# Mutating a minibinder against a molybdenum cofactor carrier

The target is a molybdenum cofactor carrier from Gigasporaceae.

Target sequence: MPKIIVISGDQTGVERAALDAAIDKNFEIEGFCTEGRLAEDDVLSERYNKLEELNTKSYLKRHEKNLQLGDKTLIIMISNLKIDDKTLPIVKEEESKTIYLDKNFEQNKTQINPLIKWIKNKEIKKLFISGPTESYNNNVNIYNITYNFLFHLLSELENLD

Starting binder: MTDEQRRQFRGFNAFLAALAYVYALRRFRKNPNGKSEEEIERDAEAFVERFLERLEAEEEREQ

In silico complex, binder last:
Amino acid sequence: MPKIIVISGDQTGVERAALDAAIDKNFEIEGFCTEGRLAEDDVLSERYNKLEELNTKSYLKRHEKNLQLGDKTLIIMISNLKIDDKTLPIVKEEESKTIYLDKNFEQNKTQINPLIKWIKNKEIKKLFISGPTESYNNNVNIYNITYNFLFHLLSELENLD
Amino acid sequence: MTDEQRRQFRGFNAFLAALAYVYALRRFRKNPNGKSEEEIERDAEAFVERFLERLEAEEEREQ
Repeated sequence: MPKIIVISGDQTGVERAALDAAIDKNFEIEGFCTEGRLAEDDVLSERYNKLEELNTKSYLKRHEKNLQLGDKTLIIMISNLKIDDKTLPIVKEEESKTIYLDKNFEQNKTQINPLIKWIKNKEIKKLFISGPTESYNNNVNIYNITYNFLFHLLSELENLD
Repeated sequence: MTDEQRRQFRGFNAFLAALAYVYALRRFRKNPNGKSEEEIERDAEAFVERFLERLEAEEEREQ
């Protein structure tokens, strides 16, 4: 099976982790970023030059563009995040799969094989990965949790090629 | 709330806002009722504004 292309955007946290894990595992990346290439923390470094800059500063439109670019969307949340009843339907409506990661990596490993099966069964070629920015919760290192999980996932996908 | 905290909180709301935008677009596109794509996008943006206002109000009450 061919390697998937990892699609993500210009924000910190989950999206930055997805791009970094993909780059470090030699997976292709694609995606859009907002005008000015600005993230929550700073202007994107040249490491992310493959991201195509849009003619809008709207993260809403940027998110939709990346969603349209992908075959499917993976939303990564942290398991201790509280999402109220009014927000939960919006999160679950996405044409996507939503997973919840724990801060302890060992508890996340059980989610890898089901994700691999989902990617293969849906014949996903371009996977949009998104989720909260790093500023969401100062007690949880969203980037590191997501990076470690995705690095492991991509390593397993690479071995199946 | 400091400016830094306000900035950090806005980052999470930006992610939820993007999800709400796509949610609204999907629903409005299923029944456009004669509206153009531009009008539908504007309606989705209005939905997101109300969504964000509700989130901010709820967070103030939980403080």

All structures and binding outcomes here are predicted from models of the complex, not measured.

## Trial 1: L19I

Problem: In the binder's first helix, L19 rests against target V91. Is L19I predicted to outperform the template, meaning the best design so far?

Solution: No, they perform alike, so the template stays. I19 touches target I90 as well as V91, and binder G11 gains a backbone hydrogen bond to target T133. Either isomer seems to suit this hydrophobic patch.

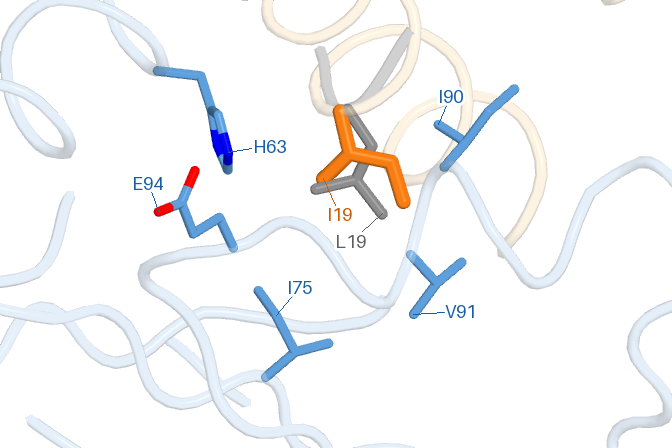
L19I near target I90 and V91, with the old side chain gray, the new one orange and target residues blue. Only one of the repeated predictions is pictured each time, with dashes for its possible hydrogen bonds; some don't hold up in repeat predictions, and the text doesn't count them.

## Trial 2: R7W/A18I/R26Y

Problem: Along the first helix, A18 meets target H63, R7 grazes target S135, and R26 brushes target L67 and E93 to E95. How does R7W/A18I/R26Y stack up against the template on predicted binding?

Solution: Far behind it, with no reliable binding pose. Isoleucine may crowd H63, but the new aromatic rings could also be responsible.

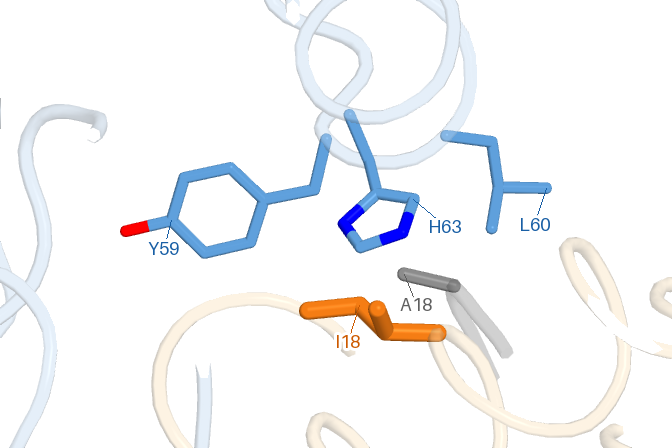
A18I beside target Y59, L60 and H63.

## Trial 3: F12M/Y21A/R26K

Problem: Also in the first helix, F12 leans on target Y136 and Y21 on target L60 and K61, while R26 makes only glancing contact. If we make F12M/Y21A/R26K, do we lose predicted affinity?

Solution: Yes, it falls sharply, and the model finds no convincing complex. Stripping away the Y21 ring is a plausible cause, though it is not tested alone.

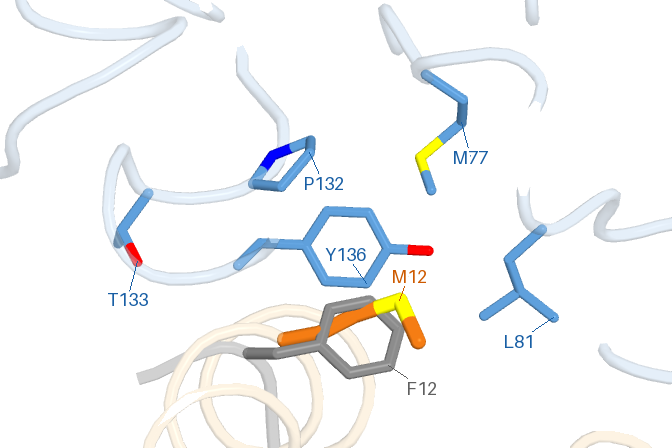
F12M near target M77, L81 and Y136.

## Trial 4: L19V

Problem: Binder L19 contacts target V91. Does L19V hurt modelled binding?

Solution: No, it is essentially unchanged, and the template stays. V19 rests on target I90 instead, suggesting that a shorter aliphatic side chain also serves here.

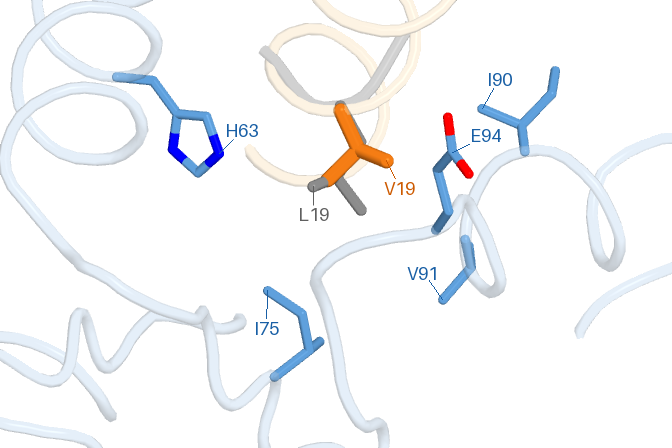
L19V near target I90 and V91.

## Trial 5: L19Y/R27T/F51H

Problem: L19 touches target V91, first-helix R27 forms a salt bridge with target E93, and second-helix F51 lies on target I90. Is L19Y/R27T/F51H predicted to outperform the template?

Solution: No, it underperforms. Y19 spreads across target H63, I75, I90 and V91, but T27 loses the bridge and H51 shifts to target T87. Those losses may outweigh the added contact, or tyrosine may fit poorly.

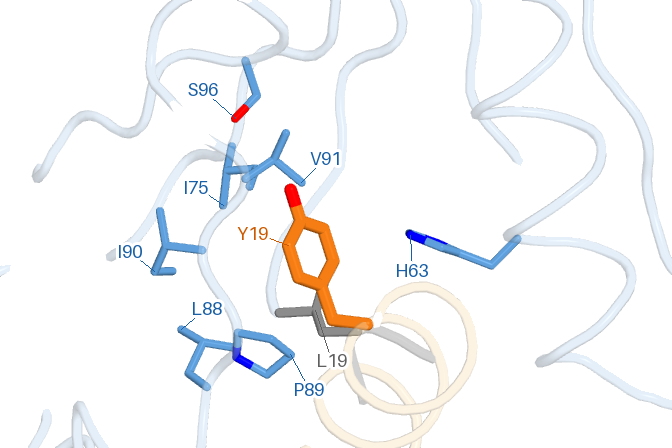
L19Y among target H63, I75, I90 and V91.

## Trial 6: A18D/R29F

Problem: A18 sits against target H63, and first-helix R29 pairs with target E64. How does A18D/R29F stack up against the template on predicted binding?

Solution: Far behind it, and no trustworthy pose emerges. Burying an aspartate is probably costly, and phenylalanine cannot replace a salt bridge.

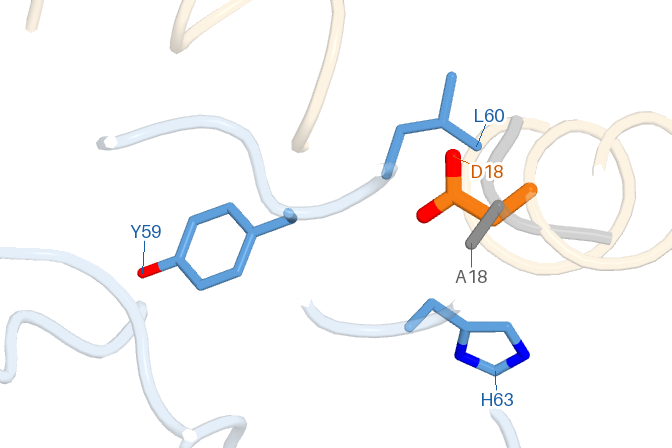
A18D beside target Y59, L60 and H63.

## Trial 7: F12M/F15M/L55R

Problem: F12 touches target Y136, first-helix F15 nestles among target I75, M77 and S130 to P132, and second-helix L55 skims target D84 and T87. If we make F12M/F15M/L55R, do we lose predicted affinity?

Solution: No, it is kept, and the template stays. M12 adds target L81, while M15 retains M77, G131 and P132. R55 forms a salt bridge with D84 and a hydrogen bond to T87, perhaps offsetting the reduced packing at position 15.

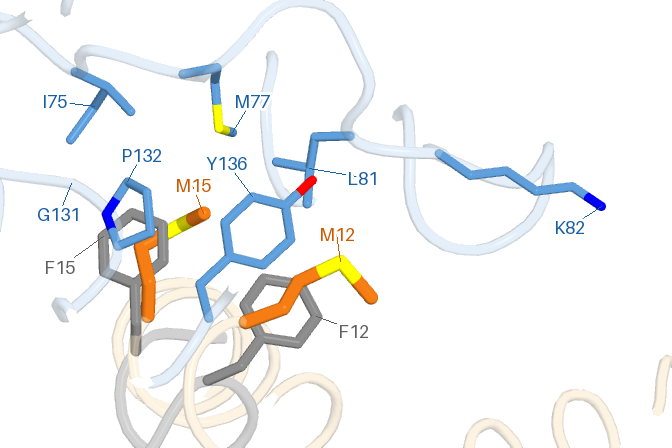
F15M and F12M near target M77, L81, P132 and Y136.

## Trial 8: A18S

Problem: Binder A18 lies against target H63. Does A18S hurt modelled binding?

Solution: No, it helps, and this variant becomes the template. S18 still rests on H63, so the contacts do not explain the gain. A small hydroxyl may suit the polar histidine ring.

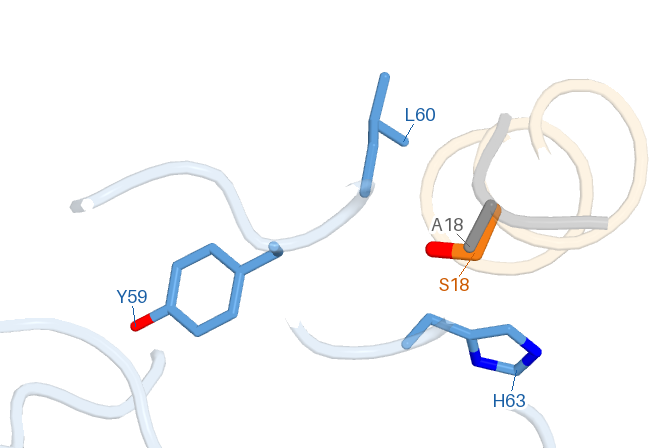
A18S beside target Y59, L60 and H63.

## Trial 9: E4D/F15N/R54Q

Problem: First-helix E4 grazes target N137, and F15 fills the pocket around target M77. Second-helix R54 now pairs with target D84, touches K86 and hydrogen-bonds to T87. Is E4D/F15N/R54Q predicted to outperform the template?

Solution: No, it underperforms badly and yields no dependable pose. Asparagine is probably too small and polar for the pocket, though losing R54's interactions may contribute.

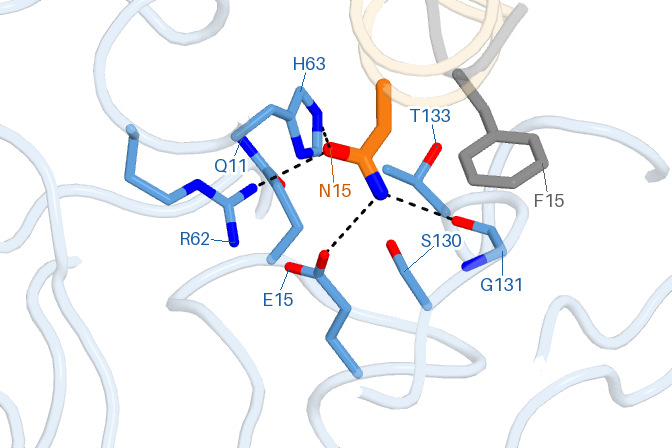
F15N near target H63, S130 and G131.

## Trial 10: R29Y/E41Q

Problem: R29 pairs with target E64. Second-helix E41 pairs with target K61 but also sits near the like charge of E64. How does R29Y/E41Q stack up against the template on predicted binding?

Solution: Far behind it. Y29 finds no lasting partner, and Q41 only brushes K61. Losing these salt bridges apparently costs more than easing the repulsion saves.

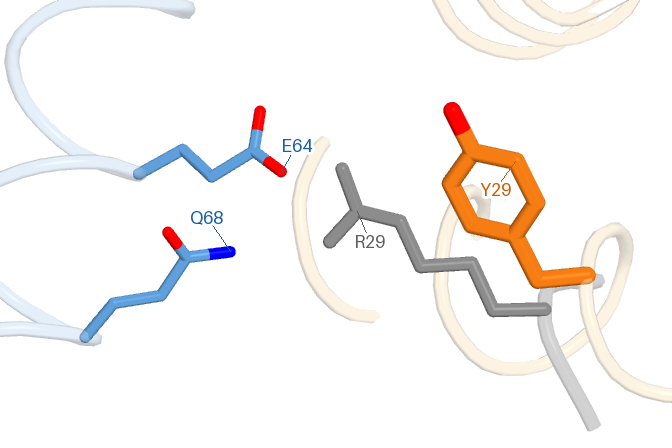
R29Y near target E64 and Q68.

## Trial 11: R7T/F47L

Problem: R7 grazes target S135, and second-helix F47 presses on target I90. If we make R7T/F47L, do we lose predicted affinity?

Solution: Yes, it falls. T7 still skims S135, but L47 no longer holds onto the target. Binder A20 also leaves target I90 and binder V48 leaves target L60, so the smaller residue at 47 may loosen the surrounding packing.

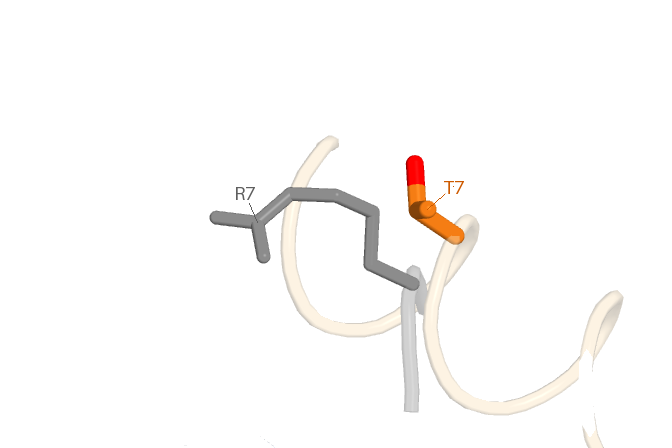
R7T, with no target residue close enough to be drawn.

## Trial 12: F12L/A14Q

Problem: F12 now contacts target L81, I83, P132 and Y136, while first-helix A14 has no steady partner. Does F12L/A14Q hurt modelled binding?

Solution: No, it helps, and both mutations enter the template. L12 keeps L81 and Y136, and Q14 brushes target E40. Elsewhere, binder Q8 meets Y136 and binder R26 pairs with target E95. The helix may seat better, but neither mutation can be credited alone.

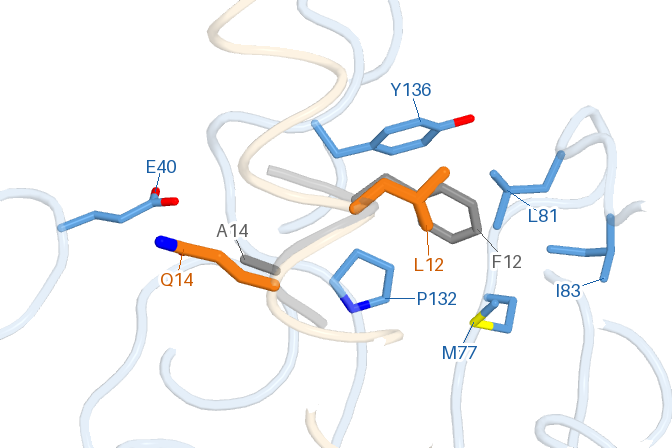
F12L and A14Q near target E40, L81 and Y136.

## Trial 13: R7A

Problem: Binder R7 now makes a backbone hydrogen bond to target S135. Is R7A predicted to outperform the template?

Solution: No, they perform alike, so the template stays. A7 only skims target S135 and Y136, and the bridge from binder R26 to target E95 disappears. The long side chain at 7 seems dispensable.

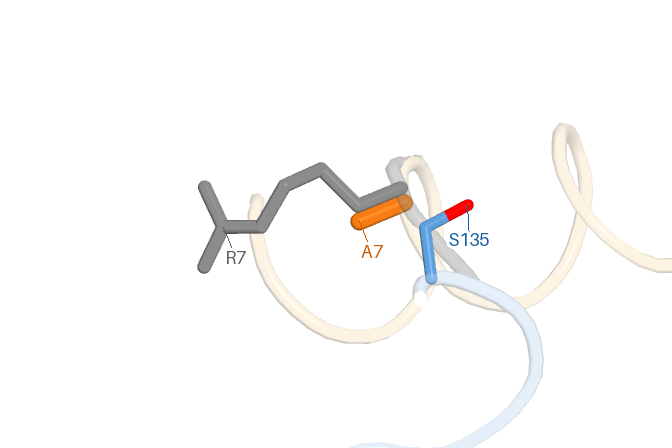
R7A beside target S135.

## Trial 14: R7Q/L12A/Y23V

Problem: R7 hydrogen-bonds to target S135, L12 touches target L81 and Y136, and first-helix Y23 covers target P89 and I90. How does R7Q/L12A/Y23V stack up against the template on predicted binding?

Solution: Ahead of it, so these mutations are carried forward. Q7 has no steady contact, A12 meets S135, and V23 keeps I90. Binder Q14 now hydrogen-bonds to target Q11 and lies against it and target Y59. Smaller side chains may let the helix settle into this position.

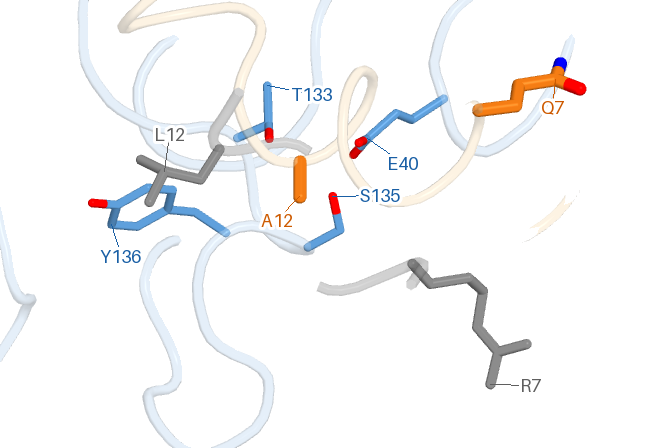
L12A and R7Q near target T133, S135 and Y136, with the old binder laid onto the new pose.

## Trial 15: Q14N/E45V

Problem: Binder Q14 engages target Q11 and Y59, and second-helix E45 forms a salt bridge with target K61. If we make Q14N/E45V, do we lose predicted affinity?

Solution: Yes, it falls. N14 keeps Y59 but seems too short to reach Q11, and V45 loses the bridge. Binder A17 also parts from Y59. Either mutation could account for the decline.

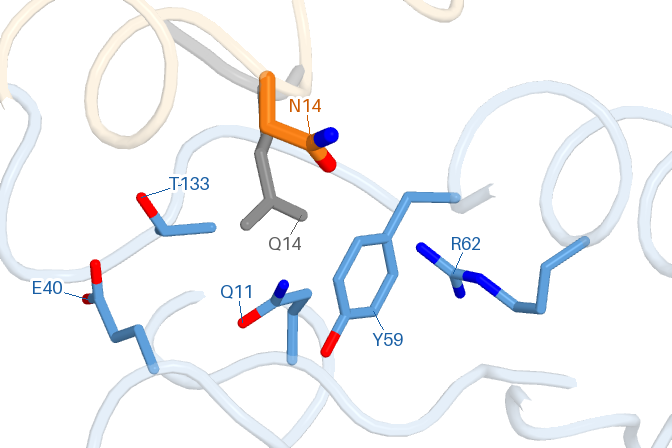
Q14N near target Q11 and Y59.

## Trial 16: S18A/L52F/R54Q

Problem: S18 rests on target H63. In the second helix, L52 grazes target Y59 and R54 now has no steady partner. Does S18A/L52F/R54Q hurt modelled binding?

Solution: Yes, it hurts. A18 still touches H63, F52 makes no lasting contact, and Q54 skims target K86. Binder A17 loses Y59, and binder R26 loses a bridge to target E93. The result fits trial 8's preference for serine, though the other mutations may share the blame.

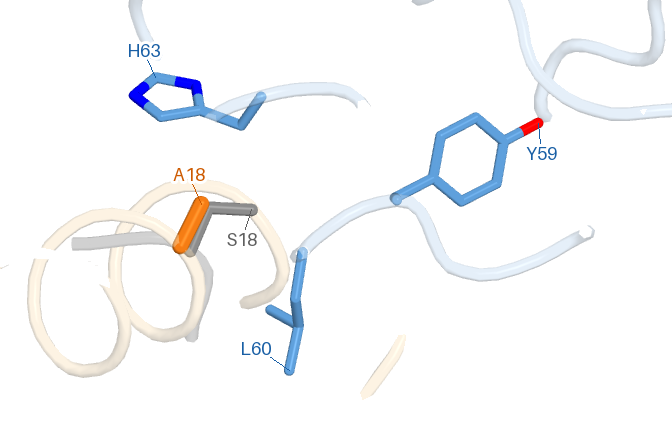
S18A beside target Y59, L60 and H63.

## Trial 17: E45Q/R54I

Problem: Binder E45 pairs with target K61, while R54 has no steady contact. Is E45Q/R54I predicted to outperform the template?

Solution: No, they perform alike, and the template stays. Q45 only brushes target L60 and K61, and I54 leans on target K86. Either the E45 bridge matters little or new packing compensates for it.

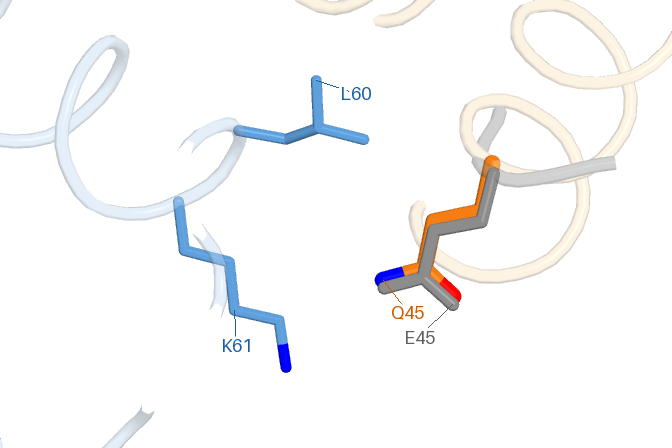
E45Q near target L60 and K61.

## Trial 18: A12L/Q14F

Problem: Binder A12 touches target S135, and binder Q14 hydrogen-bonds to target Q11 beside Y59. How does A12L/Q14F stack up against the template on predicted binding?

Solution: Far behind it. L12 returns to target L81 and Y136, while F14 contacts target Q11, Y59 and T133 without the hydrogen bond. Binder L16 and A17 lose Y136 and Y59, respectively, hinting that the added bulk displaces the helix.

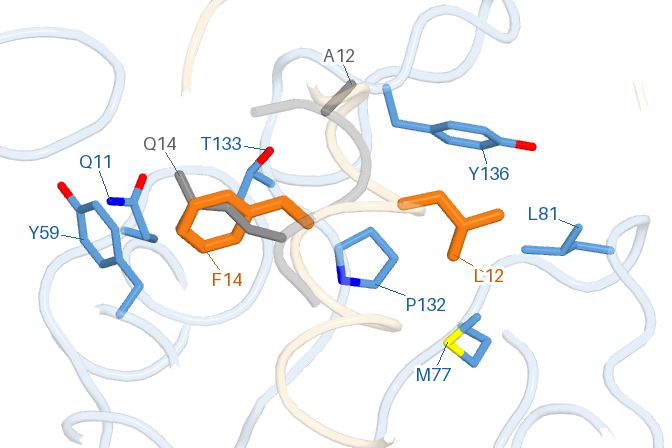
Q14F and A12L near target Q11, Y59, L81 and Y136.

## Trial 19: F15P/Y21R/R26F

Problem: F15 fills the pocket between target H63, M77 and P132, Y21 covers target L60 and K61, and R26 pairs with target E93. If we make F15P/Y21R/R26F, do we lose predicted affinity?

Solution: Yes, it falls steeply, with no credible pose. Proline probably disrupts the helix and vacates the pocket, arginine could repel K61, and phenylalanine cannot pair with E93.

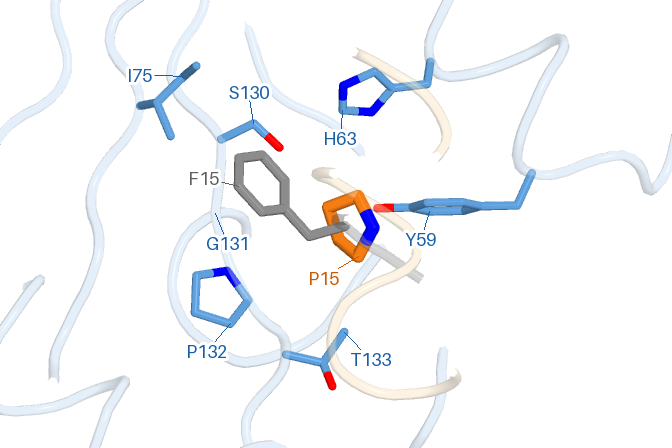
F15P near target H63, I75 and P132.

## What this target wants

The best design comes from trial 14 and carries R7Q/F12A/A14Q/A18S/Y23V. It has a confidently modelled interface and is predicted to bind far better than the starting binder.

Final binder: MTDEQRQQFRGANQFLASLAYVVALRRFRKNPNGKSEEEIERDAEAFVERFLERLEAEEEREQ

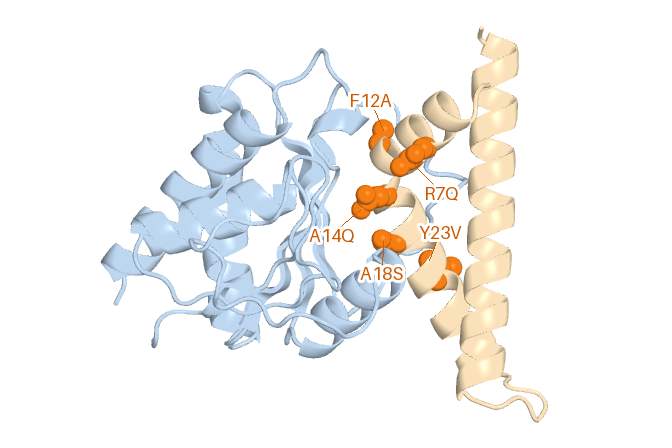
The final complex, with the target pale blue, the binder pale orange and side chains that differ from the start shown as orange spheres.

The binder's first helix carries most of the interface. The predictions favor a large hydrophobic residue at 15, in the pocket around target I75, M77 and P132, and an aliphatic one at 19 against target I90 and V91. They favor serine at 18 beside target H63, the only gain traced to a single mutation.

Evidence from combined mutations supports glutamine at 14 for target Q11, smaller residues at 12 and 23, and aromatic rings at 21 and 47. It also supports keeping R29 opposite target E64, and more tentatively R26 opposite target E93. Position 7 appears forgiving, and the charge at 45 may be replaceable.

The predictions argue against asparagine or proline at 15, isoleucine or aspartate at 18, added bulk at 12 and 14 together, and aromatics in place of R26 or R29, although each was tried only alongside other changes.